# Editing a nanobody against an Alteromonadales carrier domain

The target is a carrier domain-containing protein from Alteromonadales, and the sequence used here may be just one domain of it. The binding site is a largely helical, acid-rich surface with an adjoining loop. The binder is a 124-residue nanobody whose three recognition loops, CDR1, CDR2 and CDR3, all reach this site.

Target sequence: MADFKEVYEEIVELILELKDFEEEDISAGMSFEELSLDSLDFIEMQVSMKKKFQVVIKPEVFESGEISTLSQMCDYVVSLQEEAVA

Starting nanobody: DVQLVESGGGLVHPGGSLRLSCAASGRTSHVLLDGWFRQAPGKDREFVAAITWNARLIYYADSVQGRFTISRDNDKNSVYLQMNSLKPEDTAVYYCAASLDVLGPTLPEQYDYWGRGTQVTVSS

Here is the predicted structure of the unmutated complex.
């Protein structure tokens, strides 16, 4: 099971691959808007989280505003793993 | 909640060395940044050093660059400050601090949890 820090590190690495940030420019409190994430980036994130952590992120989570920051996304991914039946 | 406990302070002569330890316990899963600050009598708390949870980003105040080394041991939930070539002006209470974010590593207001401090005295 991945913890918050492990998920955070993987998502930061993905953002660094997709966007023109340096690692020191990224912080846990940044919104998806501040991270310049578009719909294609969210698709990449969904694919990555499914491959790396075996969790399925529904697209409406990004659209609803319920999860809007990097930290909240990480908490959500951790929580999805905890809901999985072992 | 995160609890931080400093240790390793003491009295040393100029040119001497000390190693400070900061042990973290409690809900440490979201701690992304650890720092050391110090406060001399009558002065504001000042930044000394900071390290991210993955140790990829490390920051030092200019006054300690090259003399102090911050490091971490994630298995022990501990952060260390190796202080070499100590000077009388390094005399202060040293505080470890932890943040839930990596923003503003030199700013005390960005840190969410603080230890009680450990006294370092450098005197001949």
């Amino acid at each position: 099971m991945a913890d918050f820090k492990e998920v955070y590190e993987e998502i930061v690495e993905l953002i660094l691959e997709l966007k023109d940030f340096e690692e020191e420019d990224i912080s846990a409190g940044m919104s998806f808007e501040e991270l310049s994430l578009d719909s294609l980036d969210f698709i990449e994130m969904q694919v990555s989280m499914k491959k790396k952590f075996q969790v399925v992120i529904k697209p409406e989570v990004f659209e609803s505003g319920e999860i809007s920051t990097l930290s909240q996304m990480c908490d959500y991914v951790v929580s999805l793993q905890e809901e999985a039946v072992a | 909640d995160v609890q931080l406990v400093e240790s390793g302070g003491g009295l040393v002569h100029p040119g001497g060395s000390l190693r400070l330890s900061c042990a973290a316990s409690g809900r440490t899963s979201h701690v992304l940044l650890d720092g050391w600050f110090r406060q001399a009598p009558g002065k504001d708390r000042e930044f000394v050093a900071a390290i991210t949870w993955n140790a990829r980003l490390i920051y030092y105040a200019d006054s300690v660059q090259g003399r102090f080394t911050i490091s971490r041991d994630n298995d022990k939930n501990s952060v260390y400050l190796q202080m070499n070539s100590l000077k009388p002006e390094d005399t202060a209470v040293y505080y470890c601090a932890a943040s839930l974010d990596v923003l503003g590593p030199t700013l005390p207001e960005q840190y969410d949890y603080w230890g009680r401090g450990t006294q370092v005295t450098v005197s001949s």

Residues are numbered sequentially along each chain, without an antibody numbering scheme. All structures and binding outcomes here are computed, and none has been checked by experiment. Each trial edits the best design so far, called the baseline, and is compared with it.

## Trial 1: Ser29Ala, Val31Pro and Leu32Asp

Ser29Ala, Val31Pro and Leu32Asp versus the baseline: a large predicted advantage to the baseline. The variant has no reliable pose. In the baseline's CDR1, Ser29 grazes the target's Phe4 and Lys5, Val31's backbone hydrogen-bonds to that lysine, and Leu32 rests against the target's Phe4 and Tyr8. Proline constrains the backbone and aspartate brings charge to an aromatic patch, but their effects cannot be separated here.

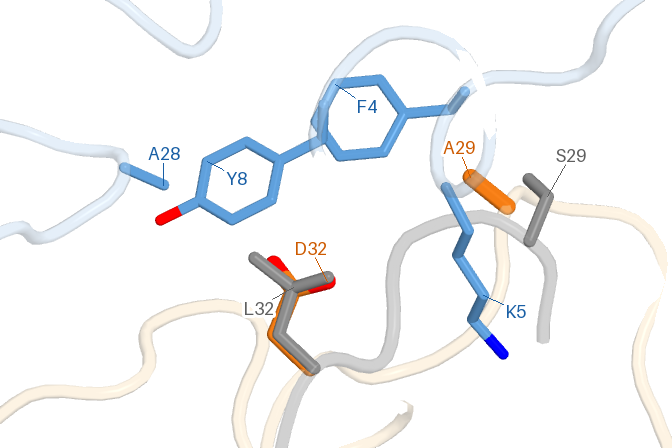
Leu32Asp and Ser29Ala on the earlier pose near the target's Phe4, Lys5 and Tyr8, with old side chains gray, new ones orange and target residues blue. The close-ups each come from a single predicted structure, whose polar contacts are dashed; a bond that most other predictions lack is treated as absent in the text.

## Trial 2: Asp101Asn

Once Asp101Asn is made, the binder is predicted to grip far more loosely than the baseline. In CDR3, Asp101 lies against the target's Ser27 and Ala28 and hydrogen-bonds to the backbone of its Ala28 and Gly29. Asparagine is similar in size but neutral, and no dependable pose emerges. A carboxylate may be the better partner for this loop's backbone NH groups.

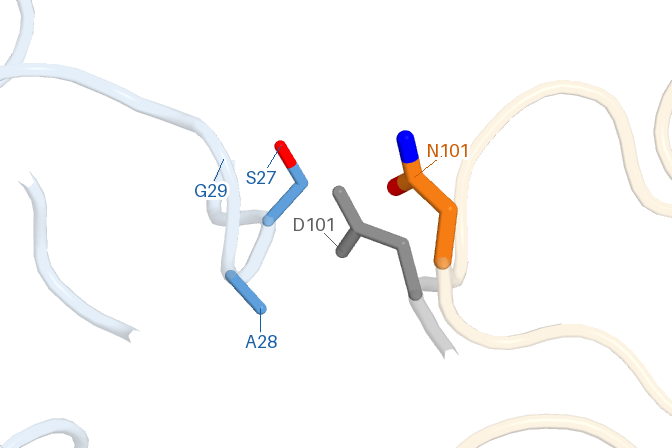
Asp101Asn beside the target's Ser27, Ala28 and Gly29.

## Trial 3: Leu32Met, Trp53Ser and Asp101Leu

Leu32Met, Trp53Ser and Asp101Leu together score far worse than the baseline in predicted binding, with no settled placement. CDR2's Trp53 covers the target's Lys5, Tyr8 and Glu9, a span too wide for serine. Leucine cannot make Asp101's side-chain hydrogen bonds, and methionine is floppier than Leu32. Any of these could contribute.

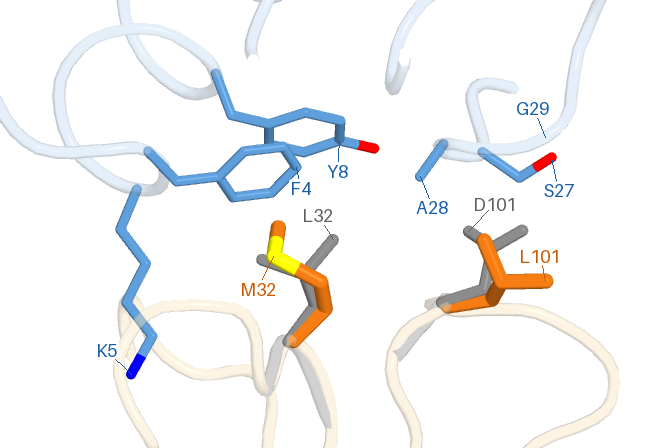
Asp101Leu and Leu32Met on the earlier pose, with the target's Phe4, Tyr8, Ser27 and Ala28.

## Trial 4: Ser29His, Leu57Tyr and Leu100Val

For Ser29His, Leu57Tyr and Leu100Val, the prediction strongly favors the baseline. The variant cannot be placed with confidence. CDR2's Leu57 leans on the target's Glu24, while CDR3's Leu100 only brushes the target's Ala28. Rings at binder positions 29 and 57 add bulk, but the contacts identify no single cause.

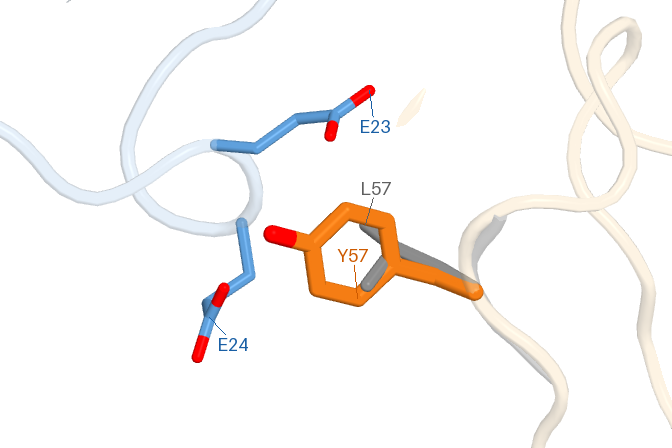
Leu57Tyr on the earlier pose beside the target's Glu23 and Glu24.

## Trial 5: His30Asn

With His30Asn, the binder is expected to hold the target much less tightly than the baseline does. CDR1's His30 sits against the target's Phe4 and hydrogen-bonds to its Asp75. Asparagine can also form hydrogen bonds, yet the pose becomes uncertain, suggesting that the histidine's ring matters.

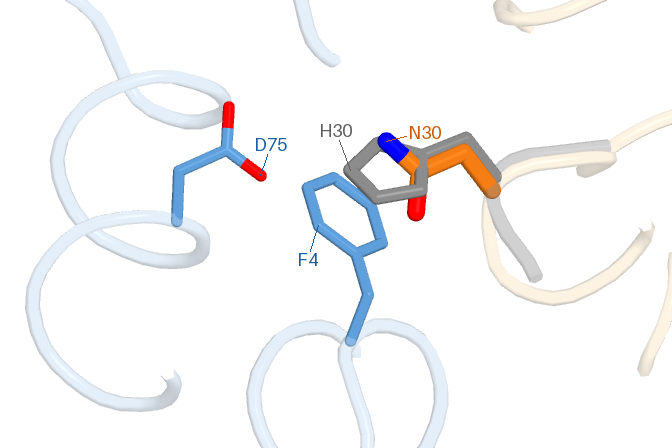
His30Asn beside the target's Phe4 and Asp75.

## Trial 6: Trp53Asp

Trp53Asp comes out far below the baseline in modelled binding and yields no trustworthy pose. It removes the broad ring lying across the target's Lys5, Tyr8 and Glu9. A short, negative side chain probably leaves that surface uncovered and may also be repelled by the glutamate.

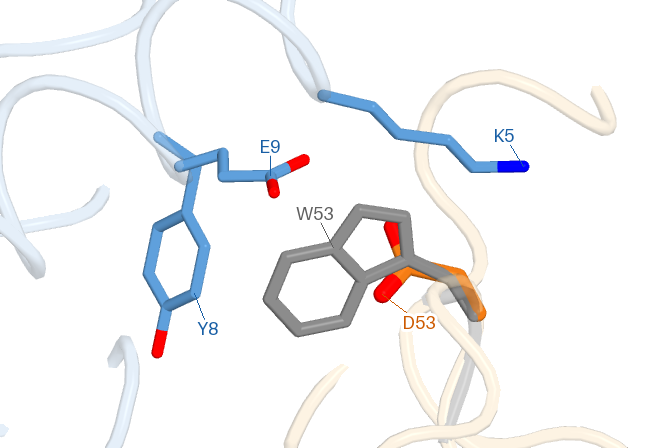
Trp53Asp on the earlier pose near the target's Lys5, Tyr8 and Glu9.

## Trial 7: Ser29Asp

Ser29Asp versus the baseline: a predicted tie. Aspartate skims the target's Phe4 and Lys5 just as serine does, and forms no salt bridge with the lysine. This side chain seems too peripheral for the charge to count. The baseline keeps Ser29.

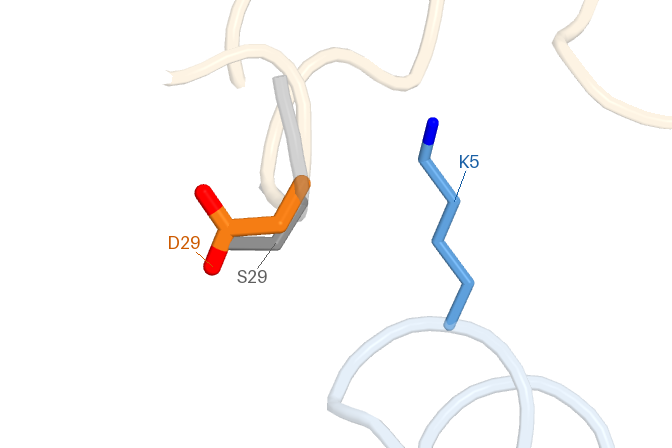
Ser29Asp beside the target's Lys5.

## Trial 8: Ser29Gly, Arg56Glu and Val102Leu

Once Ser29Gly, Arg56Glu and Val102Leu are made, the predicted grip is far looser than the baseline's. No convincing pose remains. CDR2's Arg56 forms a salt bridge with the target's Glu23, so glutamate would turn attraction into repulsion. That is a plausible cause, although glycine also loosens CDR1 and leucine enlarges Val102 where it meets the target's Ser27.

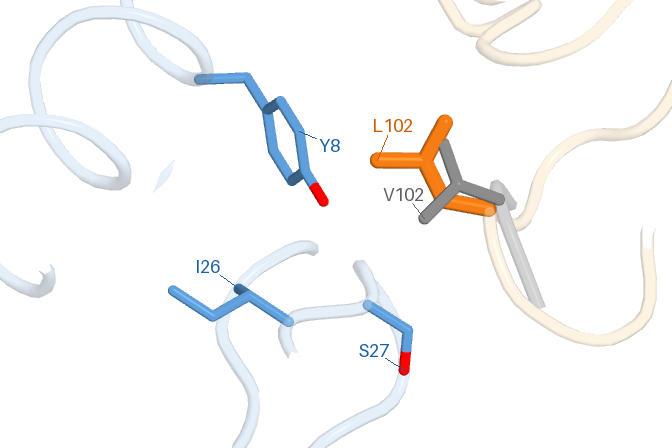
Val102Leu on the earlier pose near the target's Tyr8, Ile26 and Ser27.

## Trial 9: Trp53Tyr

Trp53Tyr rates far better than the baseline in predicted binding. Tyrosine covers the same target residues as tryptophan, Lys5, Tyr8 and Glu9, while the binder's Arg56 gains a salt bridge to the target's Glu13. The smaller ring may let CDR2 settle more favorably against the acidic helix. An edit can thus help through its neighbors, and Tyr53 joins the baseline.

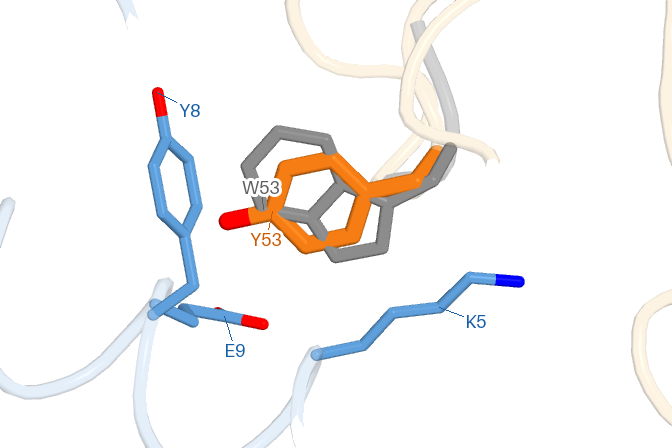
Trp53Tyr against the target's Lys5, Tyr8 and Glu9.

## Trial 10: His30Tyr, Tyr53Leu and Arg56Asn

His30Tyr, Tyr53Leu and Arg56Asn versus the baseline: the baseline leads by a wide predicted margin. The variant's position on the target is unresolved. Arg56 now pairs with the target's Glu9, Glu13 and Glu23, salt bridges that asparagine cannot make. The binder also loses its ring at 53 and gains a larger one at 30, by the target's Phe4, so the cost may be shared.

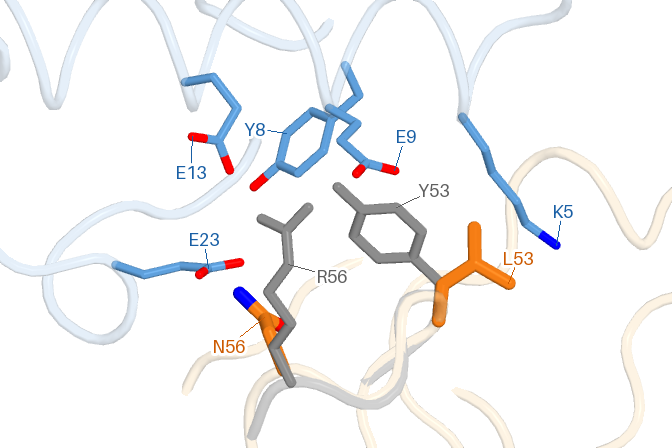
Arg56Asn and Tyr53Leu on the earlier pose, with the target's Tyr8, Glu9, Glu13 and Glu23.

## Trial 11: Leu32Gln

With Leu32Gln, the binder is modelled to hold on far more weakly than the baseline, and no reliable pose is found. Leu32 offers a nonpolar surface to the rings of the target's Phe4 and Tyr8. Glutamine's amide would likely give up water there without finding good hydrogen-bond partners.

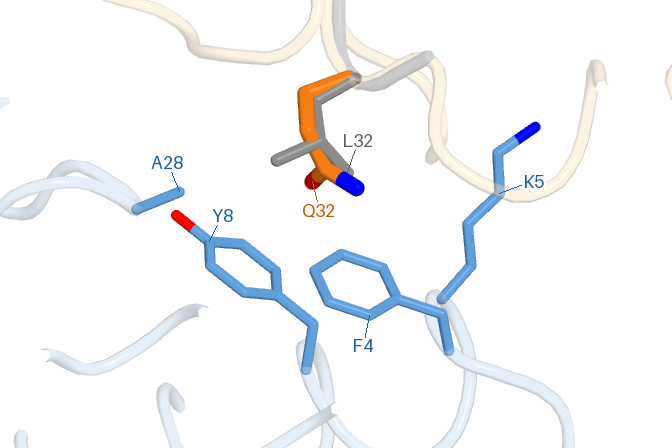
Leu32Gln near the target's Phe4, Lys5 and Tyr8.

## Trial 12: Ser29Gln, Asn54His and Asp101Glu

Ser29Gln, Asn54His and Asp101Glu fall far short of the baseline in computed binding, leaving the pose in doubt. All three enlarge a side chain. Histidine may disturb the hydrogen bond from CDR2's Asn54 to the target's Glu23. Glutamate keeps Asp101's charge but may overshoot the backbone of the target's Ala28 and Gly29. Neither idea is tested alone.

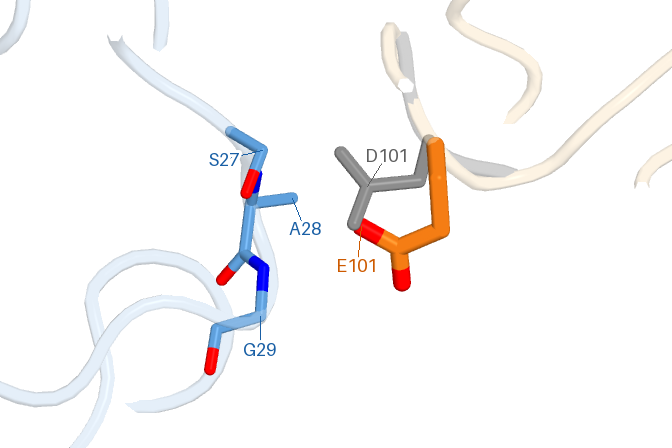
Asp101Glu on the earlier pose beside the target's Ser27, Ala28 and Gly29.

## Trial 13: Tyr53Ser, Asn54Lys and Tyr59Thr

For Tyr53Ser, Asn54Lys and Tyr59Thr, the predicted advantage lies heavily with the baseline. These CDR2 edits give no credible placement. They remove Tyr53's ring from the target helix, replace the asparagine bonded to the target's Glu23, and shrink Tyr59, which just reaches its Glu24. Lysine's charge might suit this acidic region, but any benefit is hidden in the combination.

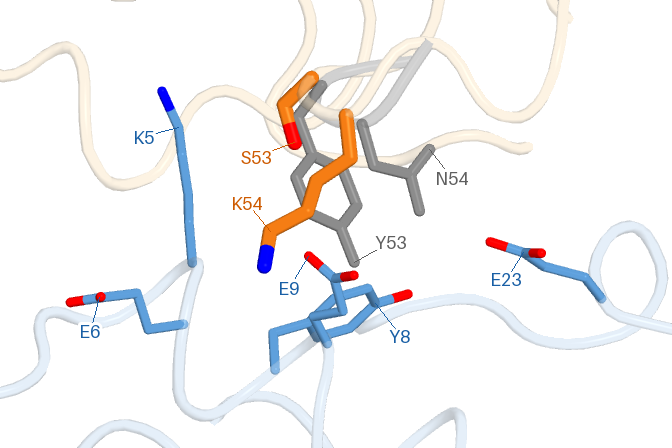
Asn54Lys and Tyr53Ser on the earlier pose, with the target's Lys5, Tyr8, Glu9 and Glu23.

## Trial 14: Tyr53Trp, Leu103Pro and Gln110Asn

Once Tyr53Trp, Leu103Pro and Gln110Asn are made, the binder is expected to grip much more loosely than the baseline. In CDR3, Leu103 only grazes the target's Ser27, and Gln110 makes no lasting contact. Restoring tryptophan undoes an earlier gain, but the starting design has a pose with that residue and this variant has no dependable one. The contacts do not fully explain the drop.

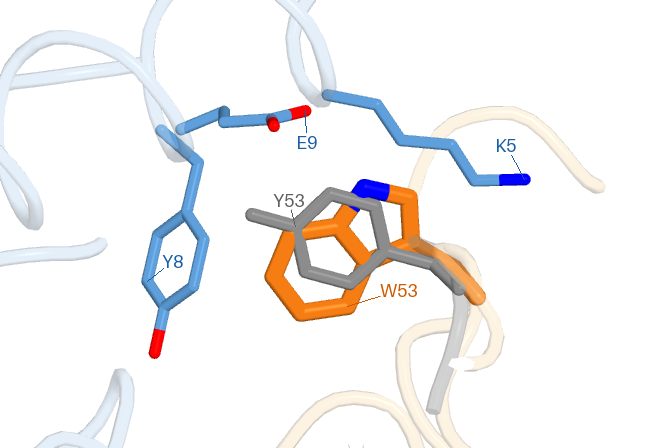
Tyr53Trp beside the target's Lys5, Tyr8 and Glu9.

## Trial 15: Leu103Pro

Leu103Pro alone scores better than the baseline in predicted binding. Where leucine hardly meets the target, proline nestles against its Ile26 and Ser27, perhaps because the rigid ring steadies CDR3.

Other contacts shift too. The binder's Asn54 gains a hydrogen bond to the target's Glu9, Arg56 settles against its Glu13, and Asp101 trades a bond to its Gly29 backbone for one to Ser27. Leu32 eases off the target's Phe4, and Val102 off its Ser27. Pro103 is carried forward, showing that a useful edit can hide in a losing combination.

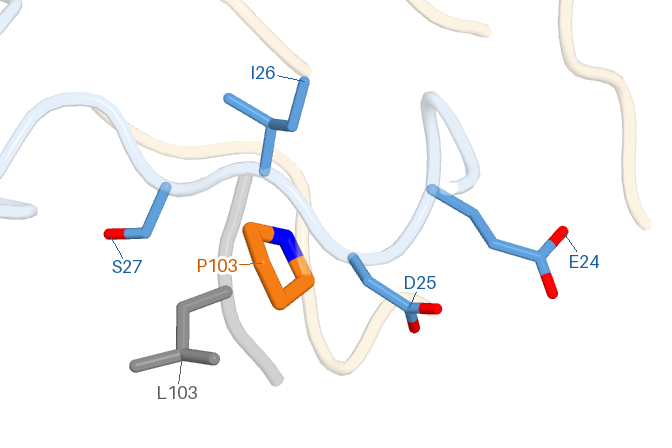
Leu103Pro beside the target's Glu24, Asp25, Ile26 and Ser27.

## Trial 16: Tyr53Phe, Asp101Asn and Val102Pro

Tyr53Phe, Asp101Asn and Val102Pro versus the baseline: predicted advantage to the baseline. Phe53 keeps tyrosine's contacts. Asn101 hydrogen-bonds to the target's Ser27 and the backbone of Ala28 and Gly29 but fits less snugly, and Pro102 touches the target only lightly, as valine does.

The binder's Leu32 regains the target's Phe4. However, Asn54 loses its bond to the target's Glu23, and Arg56 loses its salt bridge to Glu9 and its close fit against Glu13. These CDR2 losses may explain the decline. Asparagine at 101 can evidently support a pose in this setting, so the charge is not an absolute requirement.

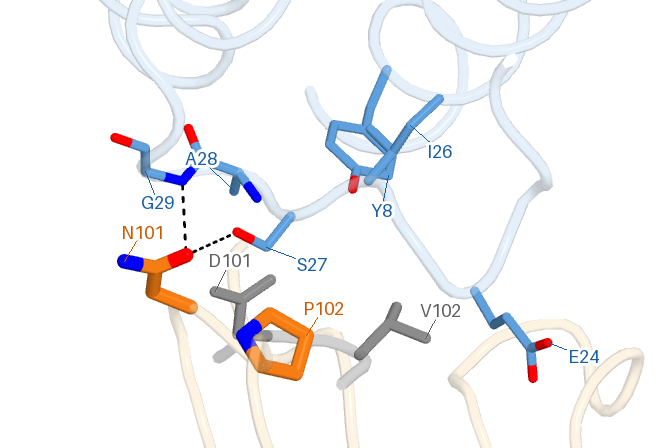
Asp101Asn and Val102Pro near the target's Ile26, Ser27, Ala28 and Gly29.

## Trial 17: Leu57Trp, Tyr59Pro and Gln110Arg

With Leu57Trp, Tyr59Pro and Gln110Arg, the binder is predicted to grip more tightly than the baseline. Trp57 lies along the target's Glu23 and Glu24, as leucine does, but offers a broader face. Pro59 gives up tyrosine's faint contact, and Arg110 makes no steady one, though its charge may suit an acidic target.

CDR1 also rearranges. Ser29 now meets the target's Asp3 and forms a backbone-to-backbone hydrogen bond with its Lys5, and Leu32 returns to its Phe4. The binder's His30 loses its bond to the target's Asp75, Val31 its bond to Lys5, and Tyr53 its contact with Tyr8. All three edits enter the baseline, and none can be credited individually.

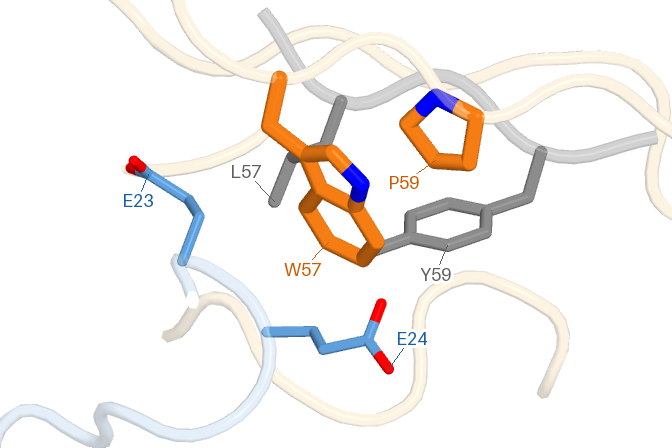
Leu57Trp and Tyr59Pro near the target's Glu23 and Glu24.

## Trial 18: Tyr53Lys

Tyr53Lys rates far worse than the baseline in modelled binding, with no secure pose. Tyr53 rests on the target's Lys5, Glu6 and Glu9, and a backbone hydrogen bond links it to that last residue. Lysine might seem a match for the glutamates, but it lacks a flat face and would sit near the target's own lysine. Shape appears to matter more here than added charge.

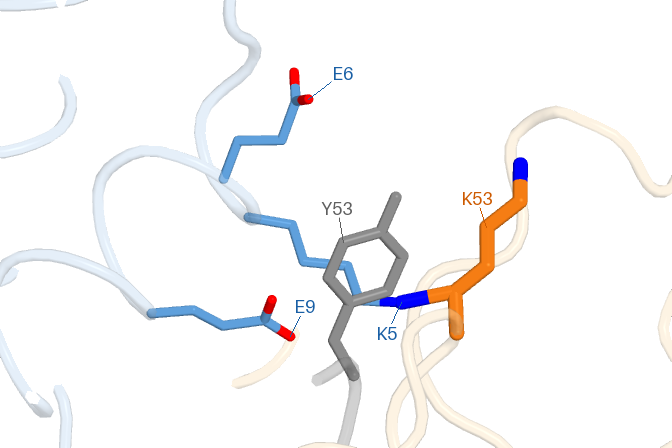
Tyr53Lys beside the target's Lys5, Glu6 and Glu9.

## The resulting design

The best design comes from trial 17 and carries Trp53Tyr, Leu57Trp, Tyr59Pro, Leu103Pro and Gln110Arg. It is predicted to bind far better than the starting nanobody, and its interface is modelled with confidence.

Final sequence: DVQLVESGGGLVHPGGSLRLSCAASGRTSHVLLDGWFRQAPGKDREFVAAITYNARWIPYADSVQGRFTISRDNDKNSVYLQMNSLKPEDTAVYYCAASLDVPGPTLPERYDYWGRGTQVTVSS

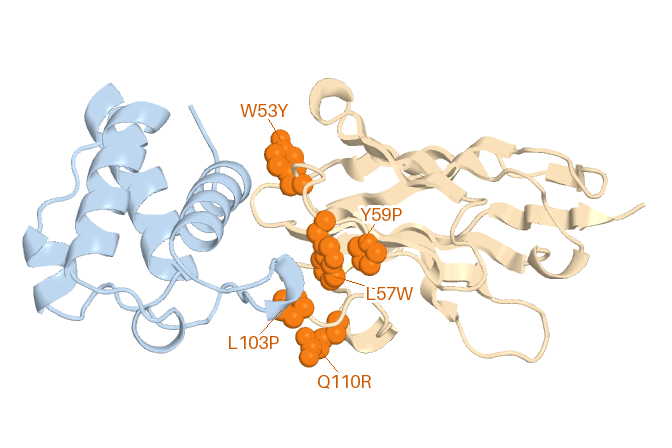
The whole final complex, with the target pale blue, the binder pale orange and side chains that differ from the start as orange spheres.

## What this target wants from a binder

In CDR1, the predictions favor histidine at 30 against the target's Phe4, and nonpolar leucine at 32 against its Phe4, Lys5 and Tyr8. The binder's Thr28 and Ser29 add backbone hydrogen bonds to that lysine.

In CDR2, they favor an aromatic ring at 53, with tyrosine the best tried, over the target's Lys5, Glu6 and Glu9. Arginine at 56 supplies reach and positive charge, pairing with the target's Glu9 and Glu23 and lying along its Glu13 and Leu16, although it is never edited alone. Tryptophan at 57 fits beside the target's Glu23 and Glu24, but is supported only together with Pro59 and Arg110.

In CDR3, they favor a short hydrogen-bond acceptor at 101, preferably aspartate, for the target's Ser27 and Ala28, and proline at 103 against its Ile26 and Ser27.

The predictions argue against replacing the ring at binder position 53 with either charge, making 32 polar, or trading His30 for asparagine. Every combination that removes Arg56 also fares badly. Positive charge is favored where it can reach the target's glutamates, provided the aromatic and nonpolar contacts stay in place.